# Recognition of human KIAA0049 by a nanobody

The target is the human KIAA0049 protein, possibly a single domain of it: GSSGSSGPHSMEPQVTLNVTFKNEIQSFLVSDPENTTWADIEAMVKVSFDLNTIQIKYLDEENEEVSINSQGEYEEALKMAVKQGNQLQMQVHEGSGPSSG

The starting binder is a 116-residue nanobody: QVQLQESGGGLVQAGGSLRLSCAASGNVRGISLMGWYRQAPGKEREFVAGIGRSVTAYADSVKGRFTISRDNAKNTVYLQMNSLKPEDTAVYYCAARDELLFSFYWGQGTQVTVSS

Structure prediction before any mutation:
């Protein structure tokens, strides 16, 4: 029968980034936040939404829009996510390359 | 020169489960992202799930039902599909991205059919 003992002991809280592009929502589960780089997140977002150039933004505690363009800004976003129960709502915008022609 | 081999597809009744596998071989040192896409007849290919070094991503339509995982020693990713619905019927394609070349490699696909 079932006892009270179950599951692995090693648990690290993962962070969930709920990323929206237009009408699509995808959940990005960051299982090792201290070892995940912004480059890893950016690449996954591009792949998941089939985009080449992106801008990622979220709202801070004062409802001000914050863009993520570097590792440092990503780390600040993670701190915000922890404050909000290990989750953060983010929006992605498709950027375009320089106009030619 | 990366080869992707999918396996685990088949026919299953609604509510059932399947586990897909995708083994990568060849020059895999540059592969950092792997994932699954699916395409139903007459529809566009859509992202299902992806896995990187310490991040996973899921389309909203499969979140909570599908789980992607990776065996780094074998360069293999798995897609555990639970609570399958007829709407999940599609050809499932494994994909891998070479971080050095920004290019994708695709498998041949494996059919998943969910009967009501």
């Amino acid at each position: 029968g079932s006892s009270g003992s179950s599951g692995p002991h090693s648990m690290e809280p993962q962070v969930t980034l709920n990323v929206t592009f237009k009408n699509e929502i995808q959940s990005f589960l960051v299982s090792d936040p201290e070892n995940t780089t912004w480059a890893d997140i950016e690449a996954m977002v591009k792949v998941s939404f089939d985009l080449n150039t992106i801008q990622i933004k979220y709202l801070d505690e004062e409802n001000e829009e914050v863009s993520i363009n570097s590792q440092g800004e990503y780390e600040e976003a993670l701190k915000m996510a922890v404050k909000q129960g290990n989750q953060l709502q983010m929006q992605v915008h498709e950027g375009s390359g320089p106009s030619s022609g | 020169q990366v080869q992707l081999q999918e396996s685990g597809g088949g026919l299953v009744q609604a509510g059932g489960s399947l586990r897909l596998s995708c083994a990568a071989s060849g020059n895999v040192r540059g592969i950092s992202l792997m994932g699954w896409y699916r395409q139903a007849p007459g529809k566009e290919r859509e992202f299902v799930a992806g896995i990187g070094r310490s991040v996973t991503a899921y389309a909203d339509s499969v979140k909570g039902r599908f789980t992607i995982s990776r065996d780094n020693a074998k360069n293999t990713v798995y897609l555990q599909m639970n609570s399958l619905k007829p709407e999940d019927t599609a050809v499932y394609y494994c994909a891998a991205r070479d971080e050095l070349l920004f290019s994708f490699y695709w498998g041949q696909g494996t059919q998943v059919t969910v009967s009501s």

The site on the target comprises strand residues including I25 to V30, loop residues S31, D32 and T36, and a helix face bearing D40, I41, A43, M44, V47 and S48. The nanobody's CDR2 and the framework following it pair with the strand through backbone hydrogen bonds, while CDR1 and CDR3 touch the helix.

All structures and binding effects here are computed, not measured. Residues are numbered sequentially along each chain, not by an antibody scheme. Each candidate is compared with the parent, the best design so far, and mutations always refer to the binder.

## Candidate 1

With R53->G + S54->T in CDR2 and F102->L in CDR3, predicted binding is essentially unchanged. R53 only grazes target D40, and neither residue at 102 makes steady contact, so little is at stake there. Threonine keeps serine's hydroxyl and its hydrogen bonds to target S31 and T36, adding one to the D32 backbone. The starting design remains the parent.

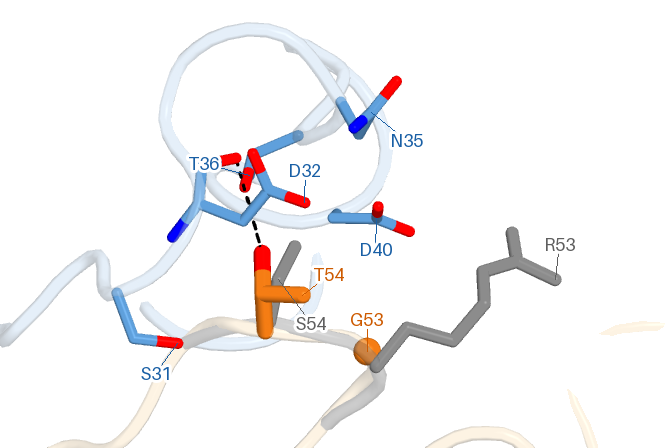
S54->T and R53->G near target S31, D32, T36 and D40, with old side chains gray, new ones orange and target residues blue. Dashes in these pictures mark polar contacts in a single prediction; the discussion ignores those that don't recur across predictions.

## Candidate 2

The CDR2 combination G50->N + G52->N + Y58->E is predicted to be strongly deleterious. No reliable complex emerges, so the new contacts are unknown. Both glycines lie close to target M44, where polar amides may fit poorly, and glutamate removes the ring that rests on target L29. The mutations are discarded.

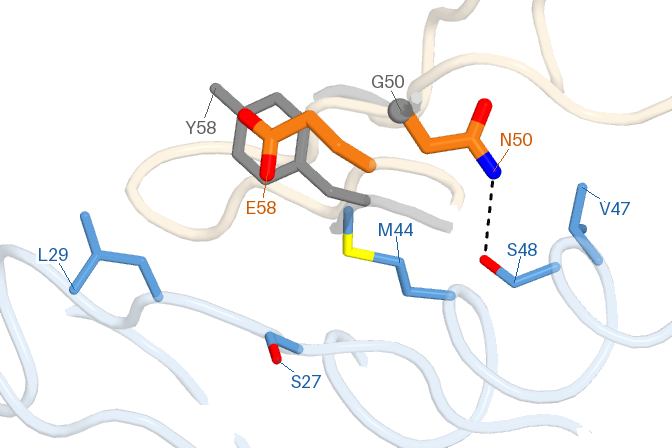
Y58->E and G50->N beside target S27, L29, M44 and V47.

## Candidate 3

L33->I in CDR1 + V55->I in CDR2 improves predicted binding. I33 keeps leucine's contacts with target A43 and M44 and also reaches V47. I55, one carbon larger than valine, retains target F28, I41 and M44 and adds T36 and D40. Both plausibly fit the helix more closely, though their contributions cannot be separated. This becomes the parent, in which binder R53 also forms a salt bridge with target D40.

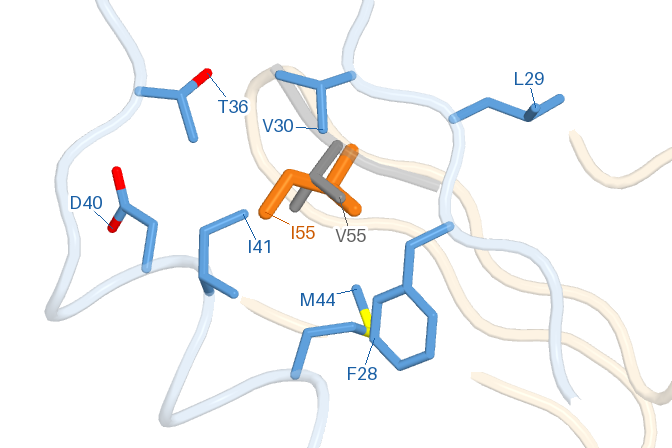
V55->I among target F28, T36, D40, I41 and M44.

## Candidate 4

For G50->Q + I55->P, both in CDR2, predicted binding is sharply reduced, and the binder cannot be placed with confidence. Glutamine may crowd the space near target M44. Proline gives up isoleucine's reach between strand and helix and could distort the backbone beside the paired segment. The parent stands.

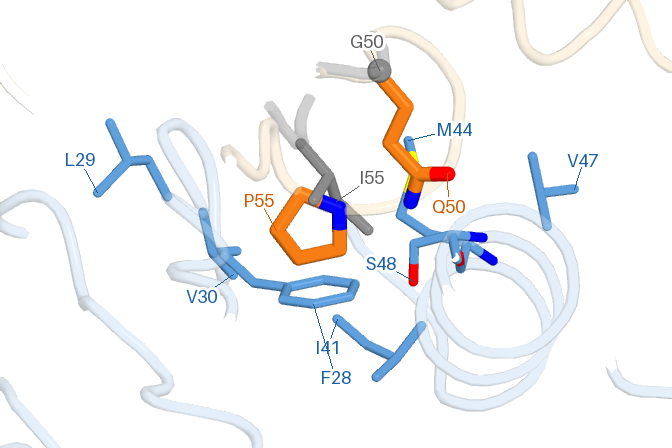
I55->P and G50->Q, laid onto the parent's pose, near target F28, I41, M44 and V47.

## Candidate 5

S54->R in CDR2 + F104->M in CDR3 is predicted to be neutral. Arginine loses serine's hydrogen bond to target T36 and one link to S31, but forms a salt bridge with D32 and touches N35, perhaps an even trade. Methionine covers target V47 as phenylalanine does, suggesting that this contact does not need a ring. Neither mutation is kept.

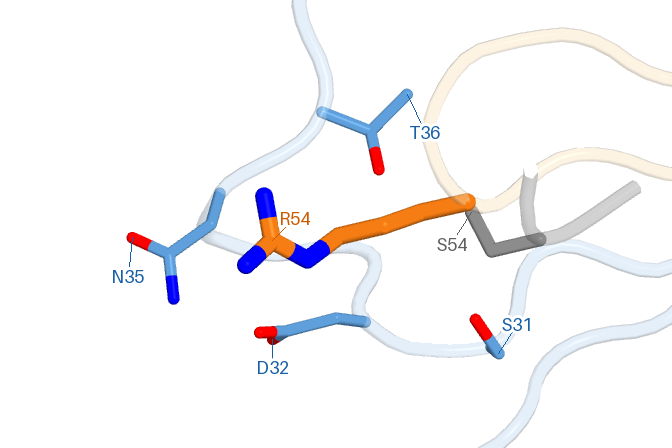
S54->R beside target S31, D32, N35 and T36.

## Candidate 6

Combining I33->Y in CDR1 with S54->Y + I55->W in CDR2 greatly reduces predicted binding. No dependable binding mode is found. Large aromatic groups replace two isoleucines fitted against the target helix and a serine bonded to its loop. Crowding is a reasonable explanation, but it cannot be assigned to one position, and the parent is retained.

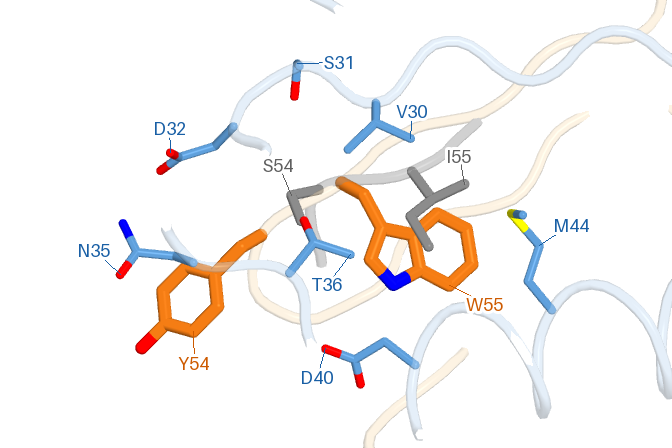
I55->W and S54->Y near target V30, S31, D32, T36 and M44.

## Candidate 7

I33->L in CDR1 + I51->L + Y58->L in CDR2 is predicted to be deleterious. L33 no longer reaches target V47, while position 51 still only brushes M44. L58 keeps the backbone bond to target S27 but loses L29. Binder I55 also trades target T36 and D40 for V30, and the R53 salt bridge disappears. Hydrophobicity alone seems insufficient without a matching shape, and the candidate is dropped.

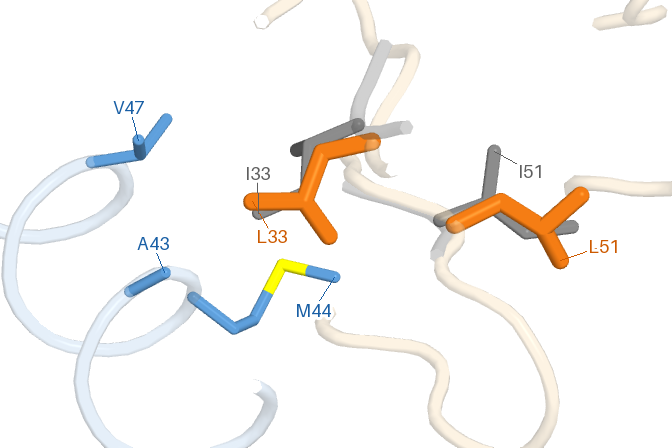
I33->L and I51->L facing target A43, M44 and V47.

## Candidate 8

With R53->G + S54->P + I55->F, consecutive in CDR2, predicted binding is much reduced and no convincing pose remains. Glycine cannot bridge to target D40, proline lacks both the backbone NH and the hydroxyl that serine offers the target loop, and phenylalanine may be too bulky for the space I55 fills. The parent stays.

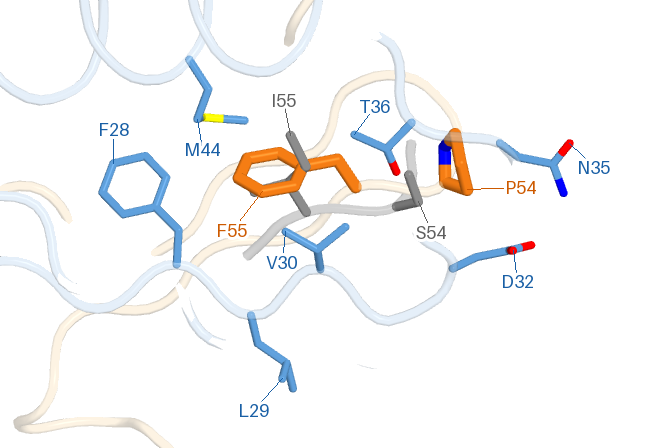
I55->F and S54->P near target F28, V30, D32, T36 and M44.

## Candidate 9

I51->P + Y58->F in CDR2, together with F104->Y in CDR3, is predicted to be highly deleterious. The modelled complex is too uncertain to supply contacts. The aromatic exchanges, beside target L29 and V47 respectively, only remove or add a hydroxyl. Proline could disrupt the strand leading into CDR2, making it a suspect, although unproven. Nothing is carried forward.

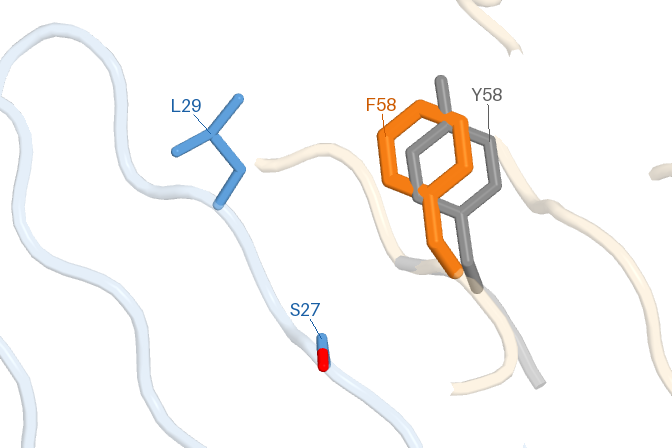
Y58->F beside target S27 and L29.

## Candidate 10

R53->Y + T56->L in CDR2 leaves predicted binding about the same. Tyrosine loses the salt bridge to target D40 and finds no steady partner, so the bridge appears dispensable in this parent. L56 preserves the hydrogen bond to target L29, which runs between backbones and needs no particular side chain. The parent is unchanged.

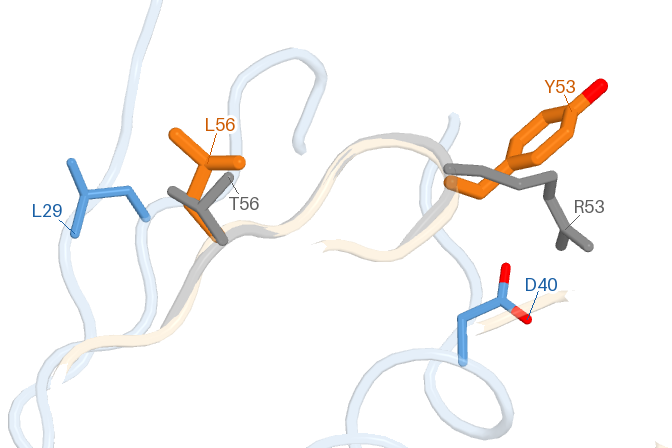
T56->L and R53->Y with target L29 and D40.

## Candidate 11

With G52->L + S54->T in CDR2, predicted binding is greatly improved. Where glycine scarcely touches target M44, leucine packs against both M44 and D40. T54 reproduces serine's contacts with target S31, D32 and T36. Binder I55 loses target F28, and binder A57 loses M44.

Because S54->T also appears in neutral candidate 1, leucine filling a gap over the helix is the likelier source of the gain, though it is not tested alone. Both mutations enter the new parent.

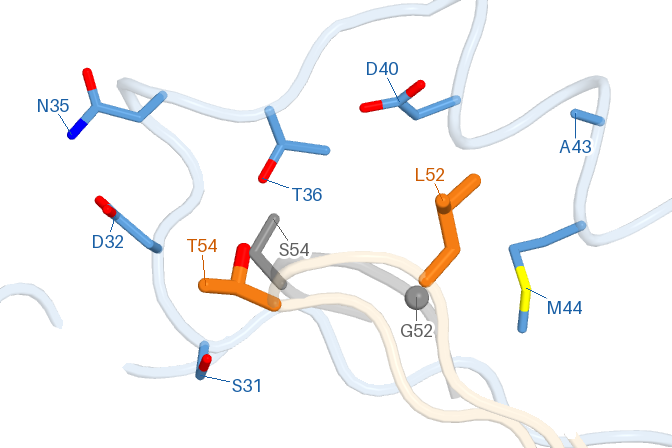
S54->T and G52->L beside target S31, D32, T36, D40 and M44.

## Candidate 12

The CDR2 pair I55->V + Y58->S is predicted to be severely deleterious. Valine keeps target T36 and I41 but falls short of D40 and M44. Serine maintains the backbone bond to target S27 while uncovering L29. Strand pairing thus survives, and lost packing at one or both positions probably explains the decline. Both are rejected.

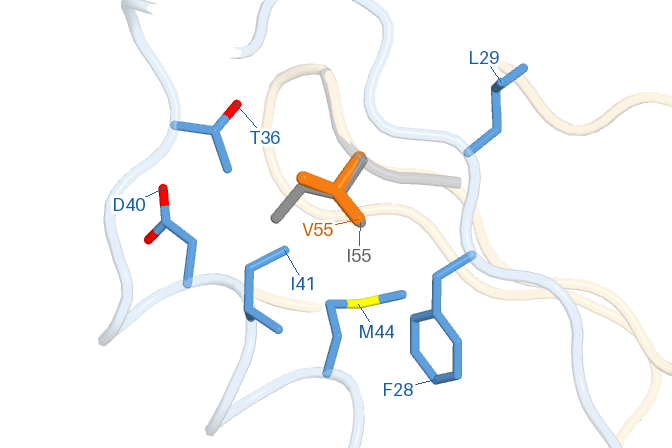
I55->V among target T36, D40, I41 and M44.

## Candidate 13

Predicted binding is reduced by L52->N + T56->I in CDR2. Asparagine still touches target M44 but loses D40, while I56 keeps the backbone bond to L29. Binder I55 regains target F28, and binder T54 slips off D32. Since position 56 tolerates leucine in candidate 10, the smaller, polar residue at 52 is the more probable cause. The parent stands.

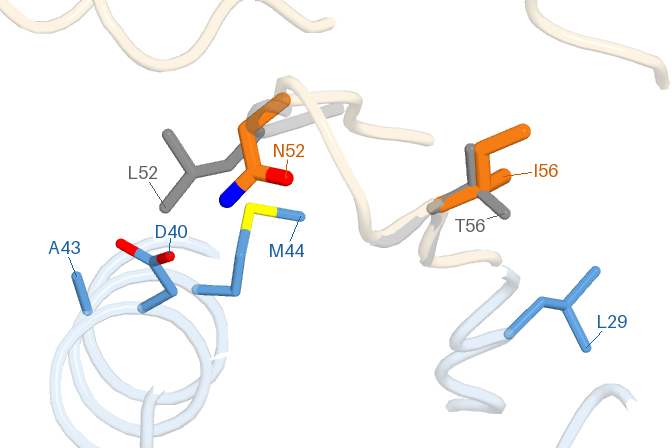
T56->I and L52->N near target L29, D40, A43 and M44.

## Candidate 14

I33->T in CDR1 + R53->Y in CDR2 substantially reduces predicted binding. Threonine retains target M44 and V47 but loses A43, and puts a hydroxyl against a nonpolar surface. Tyrosine replaces the salt bridge to target D40 with simple packing. Its tolerance in candidate 10 points toward position 33, although the bridge may matter more in this parent. Neither is adopted.

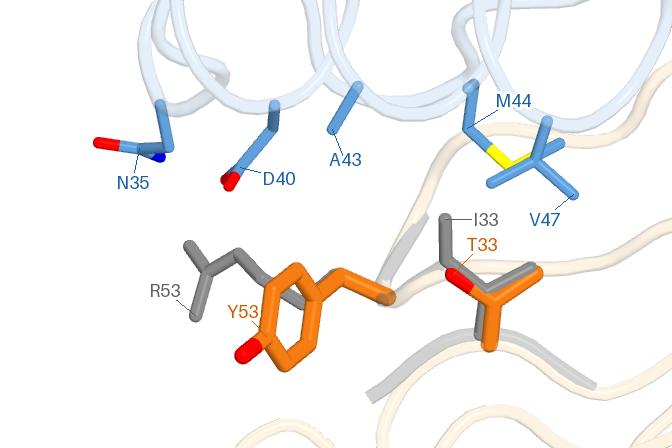
I33->T and R53->Y along target D40, A43, M44 and V47.

## Candidate 15

S32->L in CDR1 + R97->W + F102->L in CDR3 is predicted to be beneficial. Binder positions 32 and 102 have no steady target contact before or after. Tryptophan, like arginine, packs on target V47, and its uncharged ring may suit that nonpolar side chain better. However, framework Y37 loses its hydrogen bond to the V47 backbone and binder I55 loses target M44, so the contacts do not clearly explain the gain. All three mutations pass to the new parent.

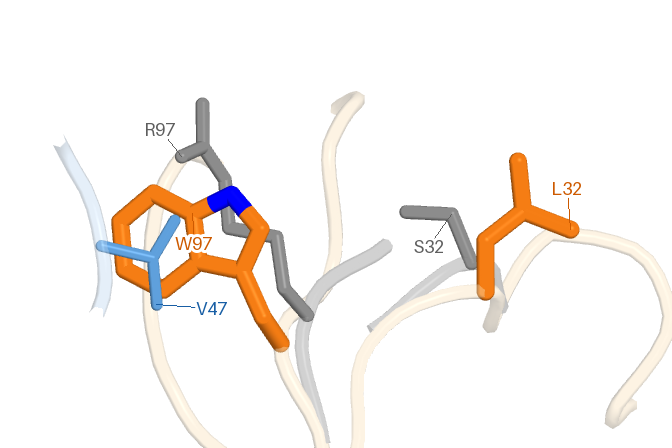
R97->W and S32->L, shown with target V47.

## Candidate 16

With L52->Q + I55->V in CDR2, predicted binding is markedly reduced. Glutamine keeps packing on target D40 and M44 and adds a hydrogen bond to D40. Valine holds target I41 but exchanges T36 and D40 for F28 and M44, while binder T54 gains a bond to T36. The added hydrogen bonds apparently cannot compensate for a more polar residue at 52, a shorter one at 55, or both. The parent is kept.

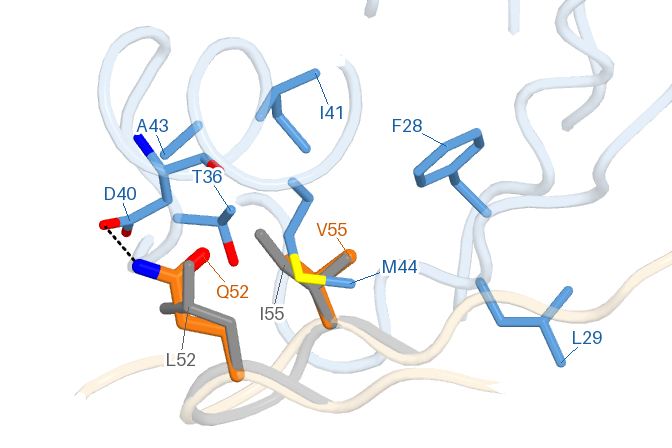
I55->V and L52->Q near target F28, T36, D40, I41 and M44.

## Candidate 17

R53->I + Y58->L in CDR2, with F104->N in CDR3, is predicted to be strongly deleterious. Each mutation forfeits a target contact: the D40 salt bridge, packing on L29 and packing on V47, respectively. Binder Y37 and T54 recover hydrogen bonds and I55 touches target F28 again, but these seem insufficient to offset the losses. The candidate is set aside.

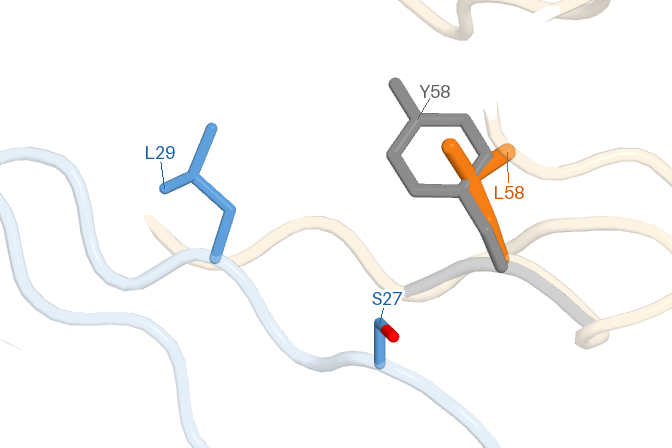
Y58->L next to target S27 and L29.

## Candidate 18

I33->Y in CDR1 + T54->V in CDR2 reduces predicted binding. Tyrosine keeps target V47 but moves from A43 to M44, as binder L52 picks up A43. Valine resembles threonine in shape but lacks its hydroxyl; it loses the backbone-mediated bond to target S31 and the packing on D32, only skimming the loop. Either change could be responsible, and neither is kept.

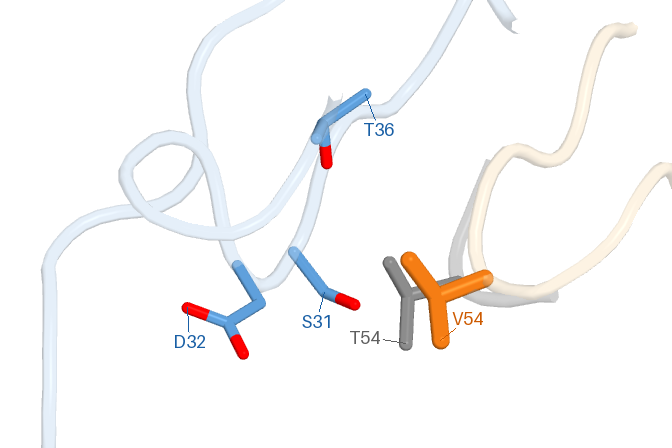
T54->V beside target S31, D32 and T36.

## The final design and what the target favors

Candidate 15 is the best design overall. It carries S32->L + L33->I + G52->L + S54->T + V55->I + R97->W + F102->L, has a confidently modelled interface, and shows greatly improved predicted binding over the start.

Its sequence is: QVQLQESGGGLVQAGGSLRLSCAASGNVRGILIMGWYRQAPGKEREFVAGILRTITAYADSVKGRFTISRDNAKNTVYLQMNSLKPEDTAVYYCAAWDELLLSFYWGQGTQVTVSS

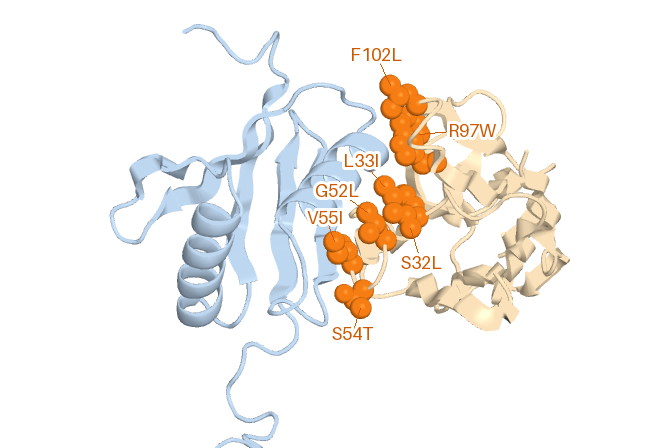
The whole final complex, with the target pale blue, the binder pale orange and side chains that differ from the start as orange spheres.

The predictions favor a binder that pairs with the target strand and covers the adjacent helix with well-fitted nonpolar side chains. Binder T56, Y58 and D60 bond through their backbones to target L29, S27 and I25, supported by A57 on target F28 and framework F47 and K63. Position 56 tolerates leucine. Tyrosine, which covers target L29, is favored at 58: every candidate replacing it fares worse, though always with other mutations present.

On the helix, the favored binder residues are leucine at 52 over target D40 and M44, isoleucine at 55 against T36, D40 and I41, and isoleucine at 33 over A43 and V47. Target V47 is also covered by binder W97 and a large nonpolar residue at 104, phenylalanine or methionine. At the polar loop, binder position 54 accepts threonine, serine or arginine. Binder R53 supplies a salt bridge to target D40 that is not always needed.

The predictions disfavor polar replacements at binder positions 33, 52 and 104, aromatic bulk at 33 or 55, shortening I55, enlarging G50 and placing proline in CDR2. These cautions come from combined mutations, so the overall pattern is firmer than the verdict on any single residue.